Nanobody substitutions at the helical face of a Streptomyces ANTAR domain protein

The site on this Streptomyces ANTAR domain-containing protein posed a problem of mixed chemistry. Its largely helical surface set acidic and basic side chains beside exposed nonpolar ones, so a binder had to cover the greasy patches without burying charges unpaired. All structures and effects described here were computed predictions, and none was measured.

Target sequence: MTSSAHDATPTTAESRLRDEVERLRTENRQLHRALASHAVVDQAIGVLTVLGQITPQDGFTVLREASQHTNTRLSAVAEQVLKHAQGAALPEVLRAELRAALARHTGPRSDSSP

Starting nanobody sequence: EVQLVESGGGLVQPGGSLRLSCAASGRTSSIDGLGWFRQAPGKGRELVASISIRYGATYYPDSVEGRFTISRDNAKRMVYLQMNSLRAEDTAVYYCAAGYSYDSDDDFNYWGQGTQVTVSS

The two are predicted to dock like this:
Amino acid sequence: MTSSAHDATPTTAESRLRDEVERLRTENRQLHRALASHAVVDQAIGVLTVLGQITPQDGFTVLREASQHTNTRLSAVAEQVLKHAQGAALPEVLRAELRAALARHTGPRSDSSP
Amino acid sequence: EVQLVESGGGLVQPGGSLRLSCAASGRTSSIDGLGWFRQAPGKGRELVASISIRYGATYYPDSVEGRFTISRDNAKRMVYLQMNSLRAEDTAVYYCAAGYSYDSDDDFNYWGQGTQVTVSS
């Protein structure tokens, strides 16, 4: 009686549910990490639009170039930019790369101001 | 979840061109990073092209800059890699990848099974 359909069906269904819960938990953690990364990068872009008088798209490109040239993750560069906006000094290599990247995008177009 | 299926690999002569396609399905609305990676025999996997959907920007390492172009067709949920001026060192298995962010290799959460590209006479 207890070993028939109940044992076979609930065990398989329970295993599939457990696997799906773990998959959803993993996906949820990944989405939360992405939200945090997007937020910090977007905030740094905002700082760069002011510092360089550049568009948000150019601000992202500046961060990416600095990230590539210093072999540093994009979000870590963004965090340093945010700390700098609050008064912290930038590491010298990053400062040089950010200044060079900003100069490449601040040219005569002047699209960052009305 | 997202599923990725590559196609378009094959044998091509040096100096030739090849276009890889990647069909995306599933829940793609949260995907921000799209990329192509390659892995040659005995070597590590390397990024050869990526695009940030949120920021509308592309990236290419020096080894392929000027020869490879990533693009996408949002309506068809397709990602493409146009490869021109192919060289023997471009021989590898090419993988399409997608992620919820665009920060590092660890941020690419979904991968295709790969398509072989062979550049030889």

Residues were numbered sequentially along each chain, without an antibody numbering scheme. At the start, the binder's second binding loop (CDR2) lay against target Asp42, Ile45 and Phe60, CDR3 reached from target Glu27 to Ser75, and CDR1 touched target His38. Each variant was built on, and compared with, the best design so far, called the working design.

Tyr55 to Gln in CDR2, with Tyr100 to Gln and Tyr102 to Phe in CDR3, gave a large predicted loss. No reliable binding pose emerged. Tyr55 had hydrogen bonded to target Asp42 while covering Ile45 and Phe60, and Tyr100 had bonded to target Glu27 while covering Gln30 and Leu31. Glutamine can form hydrogen bonds but lacks a broad ring, which may have mattered, although the three substitutions were not separated.

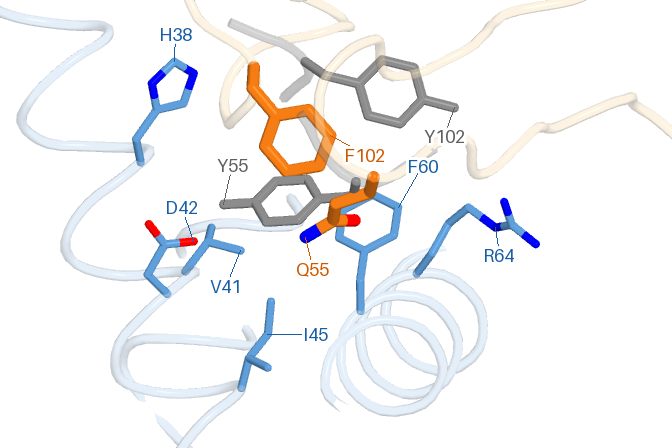
Tyr102 to Phe and Tyr55 to Gln, overlaid on the earlier pose near target Asp42, Ile45 and Phe60, with old side chains gray, new ones orange and target residues blue. Here and below, any dashes link polar atoms that lie close in one sampled model; the text goes by what most predictions agree on, which may be fewer bonds.

Combining Gly56 to Asp in CDR2 with Gly99 to Ala and Tyr102 to Leu in CDR3 also brought a large predicted loss. The model could not place this variant with confidence. The Gly56 backbone had bonded to target Gln57, and Tyr102 had rested on target Phe60. A charged side chain in place of glycine could have strained CDR2, but that remained a guess.

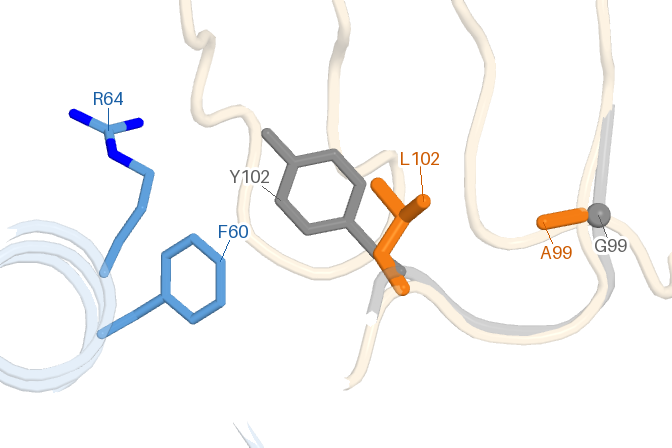
Tyr102 to Leu and Gly99 to Ala, overlaid on the earlier pose with target Phe60 and Arg64.

Gly99 to Ala alone left the prediction essentially unchanged. Neither residue made steady contact with the target. Binder Ser101 gained a hydrogen bond to target Ser37, while binder Asp32 lost one to His38. The methyl group appeared tolerable, but the starting design was kept.

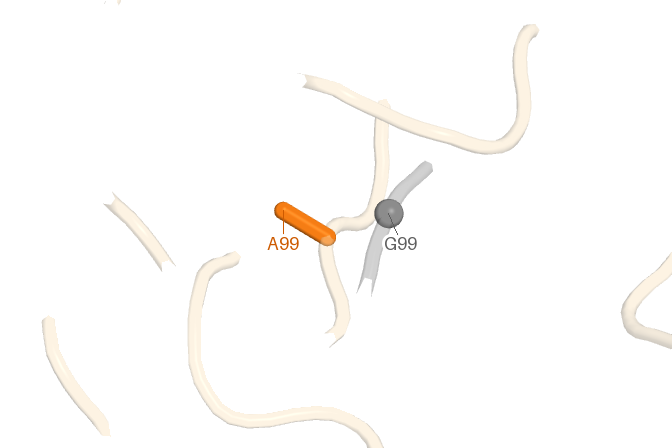
Gly99 to Ala, with no target residue near enough to draw.

Asp32 to Leu in CDR1, Tyr55 to Asn and Tyr102 to Leu together produced a large predicted loss. The pose became uncertain. Leucine could not reproduce the hydrogen bond from Asp32 to target His38, and asparagine was probably too short to span target Asp42, Ile45 and Phe60 as Tyr55 had.

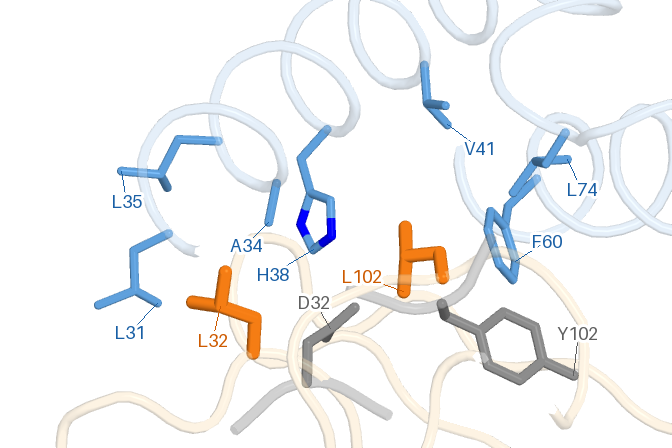
Tyr102 to Leu and Asp32 to Leu, with target residues including His38, Val41 and Phe60.

Ile53 to Val in CDR2 yielded a predicted gain. Neither side chain touched the target consistently, so the contacts offered no explanation for the benefit of removing one carbon. This variant became the working design.

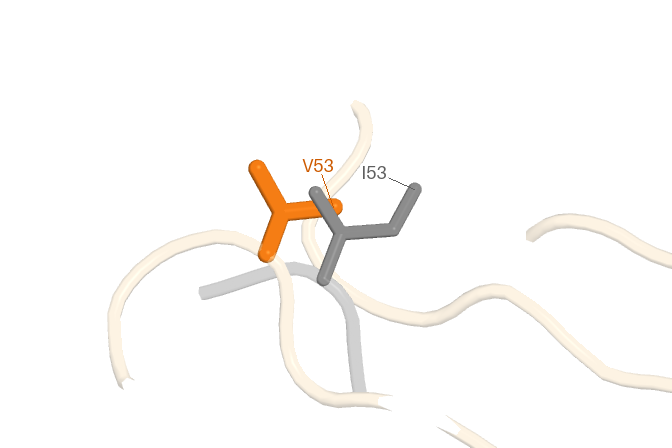
Ile53 to Val, with no target residue within drawing range.

Asp32 to Thr led to a predicted loss. Threonine still lay against target His38, but binder Arg54 lost its packing there, and binder Tyr59 and Tyr100 slipped from target Gln68 and Glu27. Binder Tyr102 picked up contacts with target His38 and Val41. The aspartate may have helped to position the neighboring loops.

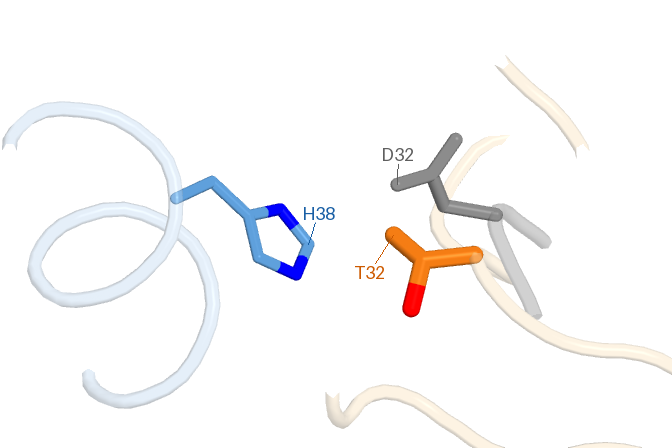
Asp32 to Thr beside target His38.

Tyr59 to Val in CDR2 was enough by itself for a large predicted loss. No dependable pose remained. The tyrosine had packed against target Gln68, and a short, branched side chain probably could not reach that helix.

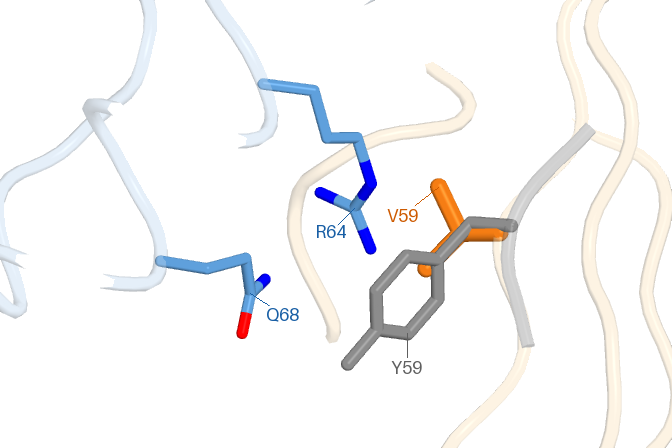
Tyr59 to Val, overlaid on the earlier pose with target Arg64 and Gln68.

With Gly56 to Pro, Tyr100 to Asp and Asp103 to Thr in CDR3, the predicted loss was again large. The binder found no convincing placement. Asp103 had formed a salt bridge with target Arg73 and hydrogen bonds with Leu74 and Ser75, a network that neutral threonine was unlikely to preserve. Aspartate at 100 would have brought a like charge toward target Glu27, and proline would have restricted the CDR2 backbone.

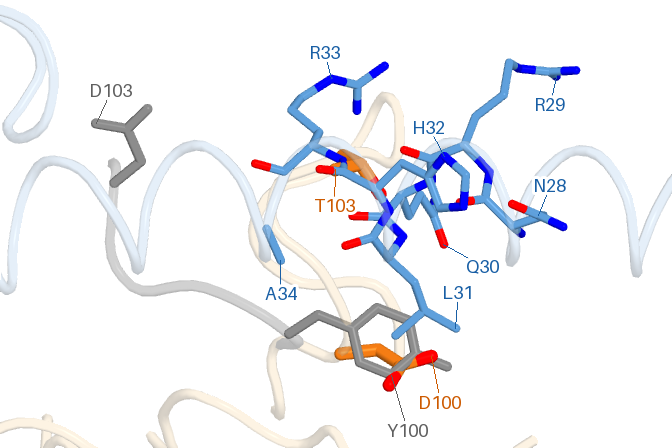
Asp103 to Thr and Tyr100 to Asp, overlaid on the earlier pose with target residues including Gln30, Leu31 and Ala34.

Ser52 to Glu in CDR2, Tyr100 to Lys and Ser101 to Gln in CDR3 resulted in a predicted loss. Glu52 kept the contact with target Phe60, but Lys100 held none of the tyrosine's contacts, despite a charge that might have suited target Glu27. Gln101 left target Ala34 and only grazed Phe60 and Leu74. Binder Asp103 also lost part of its network, suggesting that CDR3 had shifted.

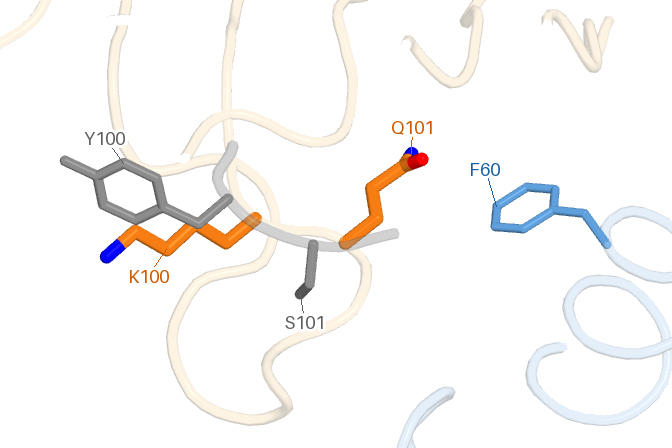
Tyr100 to Lys and Ser101 to Gln near target Phe60, with the old binder overlaid on the new pose.

Ser50 to Pro in CDR2, with Ser104 to Asp and Asn109 to Gly in CDR3, caused a large predicted loss. These positions only brushed target Arg64, Arg73 and Gln30, both before and after, and binder Tyr102 even gained contacts. The contacts therefore did not account for the result, although proline and glycine may have disturbed the backbone.

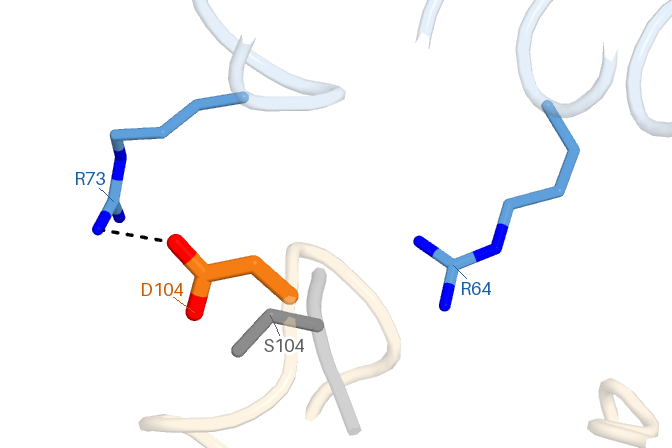
Ser104 to Asp with target Arg64 and Arg73.

A variant carrying Tyr100 to Arg, Tyr102 to Leu and Asn109 to Asp showed a large predicted loss. Its pose could not be trusted. Asn109 had hardly met target Gln30, whereas Tyr100 had packed along target Glu27, Gln30 and Leu31. Arginine may have been a poor substitute for that ring, though its effect was not isolated.

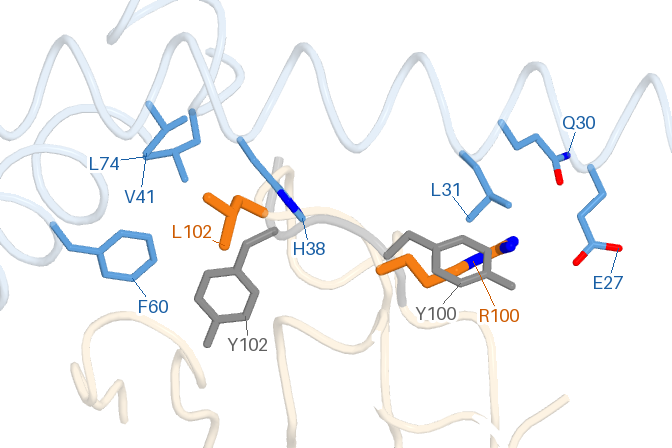
Tyr100 to Arg and Tyr102 to Leu, with target residues including Glu27, Leu31 and Phe60.

Tyr55 to Ile, Tyr102 to His and Asp103 to Ser together incurred a large predicted loss. No pose was well supported. Isoleucine offered no hydroxyl for target Asp42, and serine no charge for target Arg73, so two polar anchors were probably removed at once.

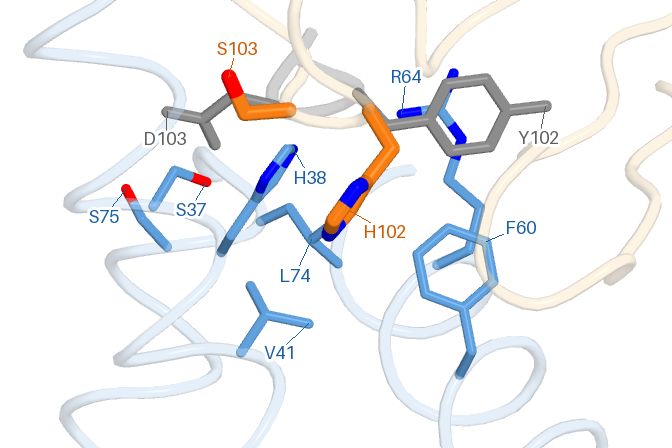
Asp103 to Ser and Tyr102 to His, with target residues including Phe60, Arg64, Leu74 and Ser75.

Ser30 to Leu in CDR1, Tyr59 to Gln and Tyr102 to Thr gave a predicted gain. Leu30 packed against target Leu31, a nonpolar partner that serine had scarcely reached. Gln59, longer than the valine tried earlier, lay along target Arg64 and hydrogen bonded to Gln68. Thr102 gave up the ring's packing on target Phe60 and Arg64 but made a backbone hydrogen bond to Arg64. Credit could not be divided, and all three substitutions entered the working design.

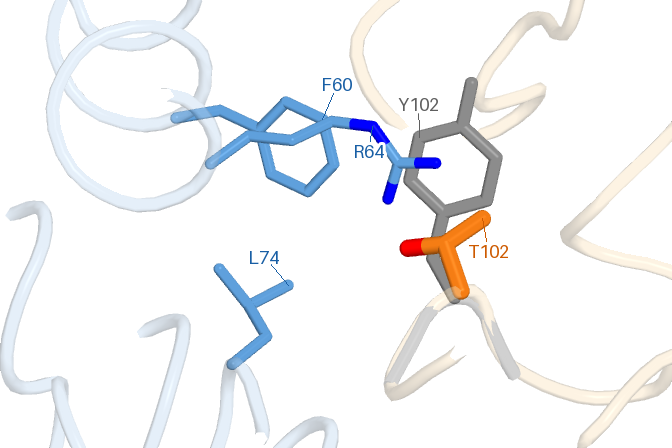
Tyr102 to Thr with target Phe60, Arg64 and Leu74.

Gly99 to Ala, Thr102 to Leu and Asn109 to Pro made no appreciable difference to the prediction. Leu102 restored packing on target Phe60 and Arg64 but lacked the backbone bond, Pro109 kept the contact with target Gln30, and binder Asp105 gained a salt bridge to Arg64. Leucine at 102 could thus be accommodated, at least in this background. The working design stayed as it was.

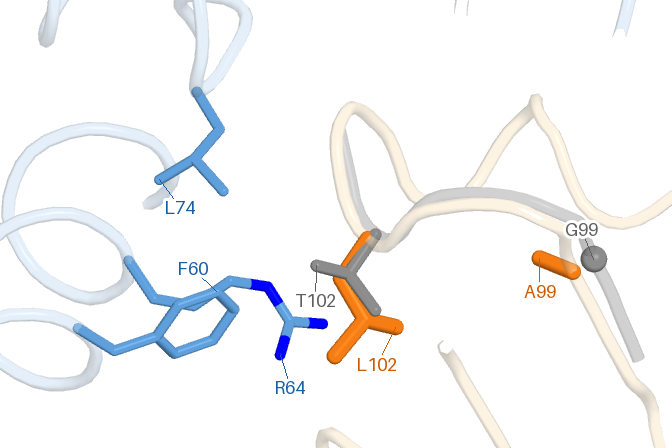
Thr102 to Leu and Gly99 to Ala, with target Phe60, Arg64 and Leu74.

Asp32 to Asn produced a large predicted loss. Asparagine still packed against target His38 but no longer hydrogen bonded to it, and binder Asp103 lost a backbone bond to target Leu74. Because the two side chains are nearly the same size, this result and the one for threonine suggested that the carboxylate itself mattered.

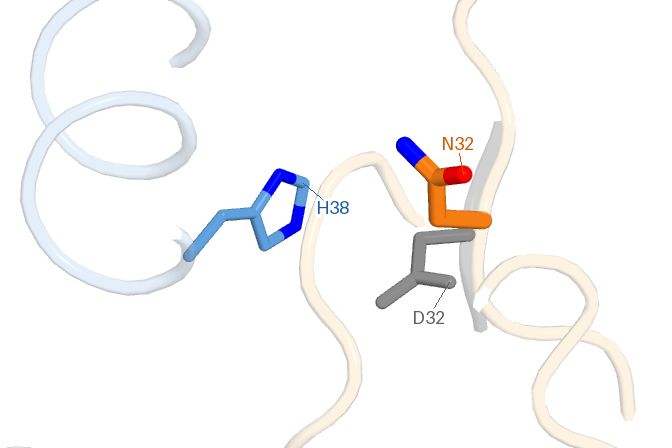
Asp32 to Asn beside target His38.

Gln59 to Tyr, Gly99 to Ala and Thr102 to Leu delivered a predicted gain. The restored tyrosine spread across target Arg64, Glu65 and Gln68, while Leu102 both packed on target Phe60 and Arg64 and kept the backbone bond to Arg64. Ala99 remained away from the target. The broader packing plausibly helped, but Tyr59 could not be credited alone, since the earlier variant with Ala99 and Leu102 had also carried Pro109. All three substitutions were retained.

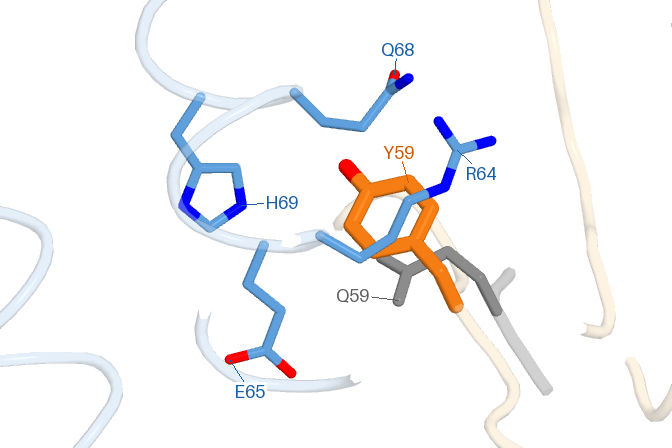
Gln59 to Tyr with target Arg64, Glu65, Gln68 and His69.

That variant was the best overall, with a confidently modelled interface and a large predicted gain over the start. It differed from the starting nanobody by Ser30 to Leu, Ile53 to Val, Gly99 to Ala and Tyr102 to Leu.

Final nanobody sequence: EVQLVESGGGLVQPGGSLRLSCAASGRTSLIDGLGWFRQAPGKGRELVASISVRYGATYYPDSVEGRFTISRDNAKRMVYLQMNSLRAEDTAVYYCAAAYSLDSDDDFNYWGQGTQVTVSS

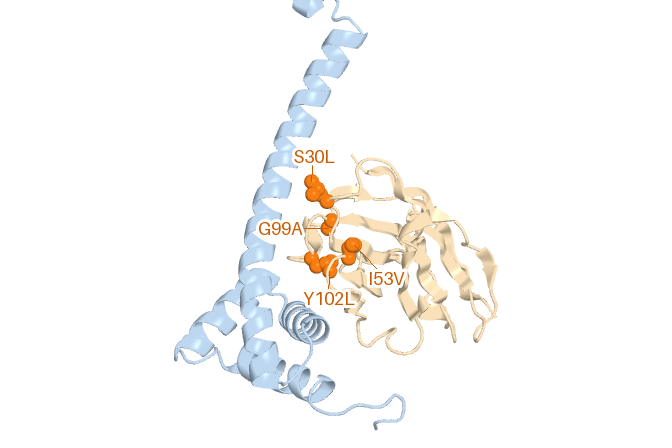
The final complex, with the target pale blue, the binder pale orange and side chains that differ from the start as orange spheres.

The predictions favored aspartate at binder position 32, facing target His38, and a long side chain at 59, with tyrosine covering the most of the helix from Arg64 to Gln68. They were also consistent with keeping Tyr55 for target Asp42, Ile45 and Phe60, Tyr100 for target Glu27 through Leu31, and Asp103 for target Arg73 through Ser75, although these were replaced only in combinations. The best design added leucine at 30 against target Leu31 and at 102 against Phe60 and Arg64, had valine at 53, and paired binder Arg54 with target Asp42 and binder Asp105 and Asp107 with target arginines. The predictions argued against neutralizing Asp32 or shortening position 59 to valine and, less directly, against replacing Gly56 or putting a charge at 100.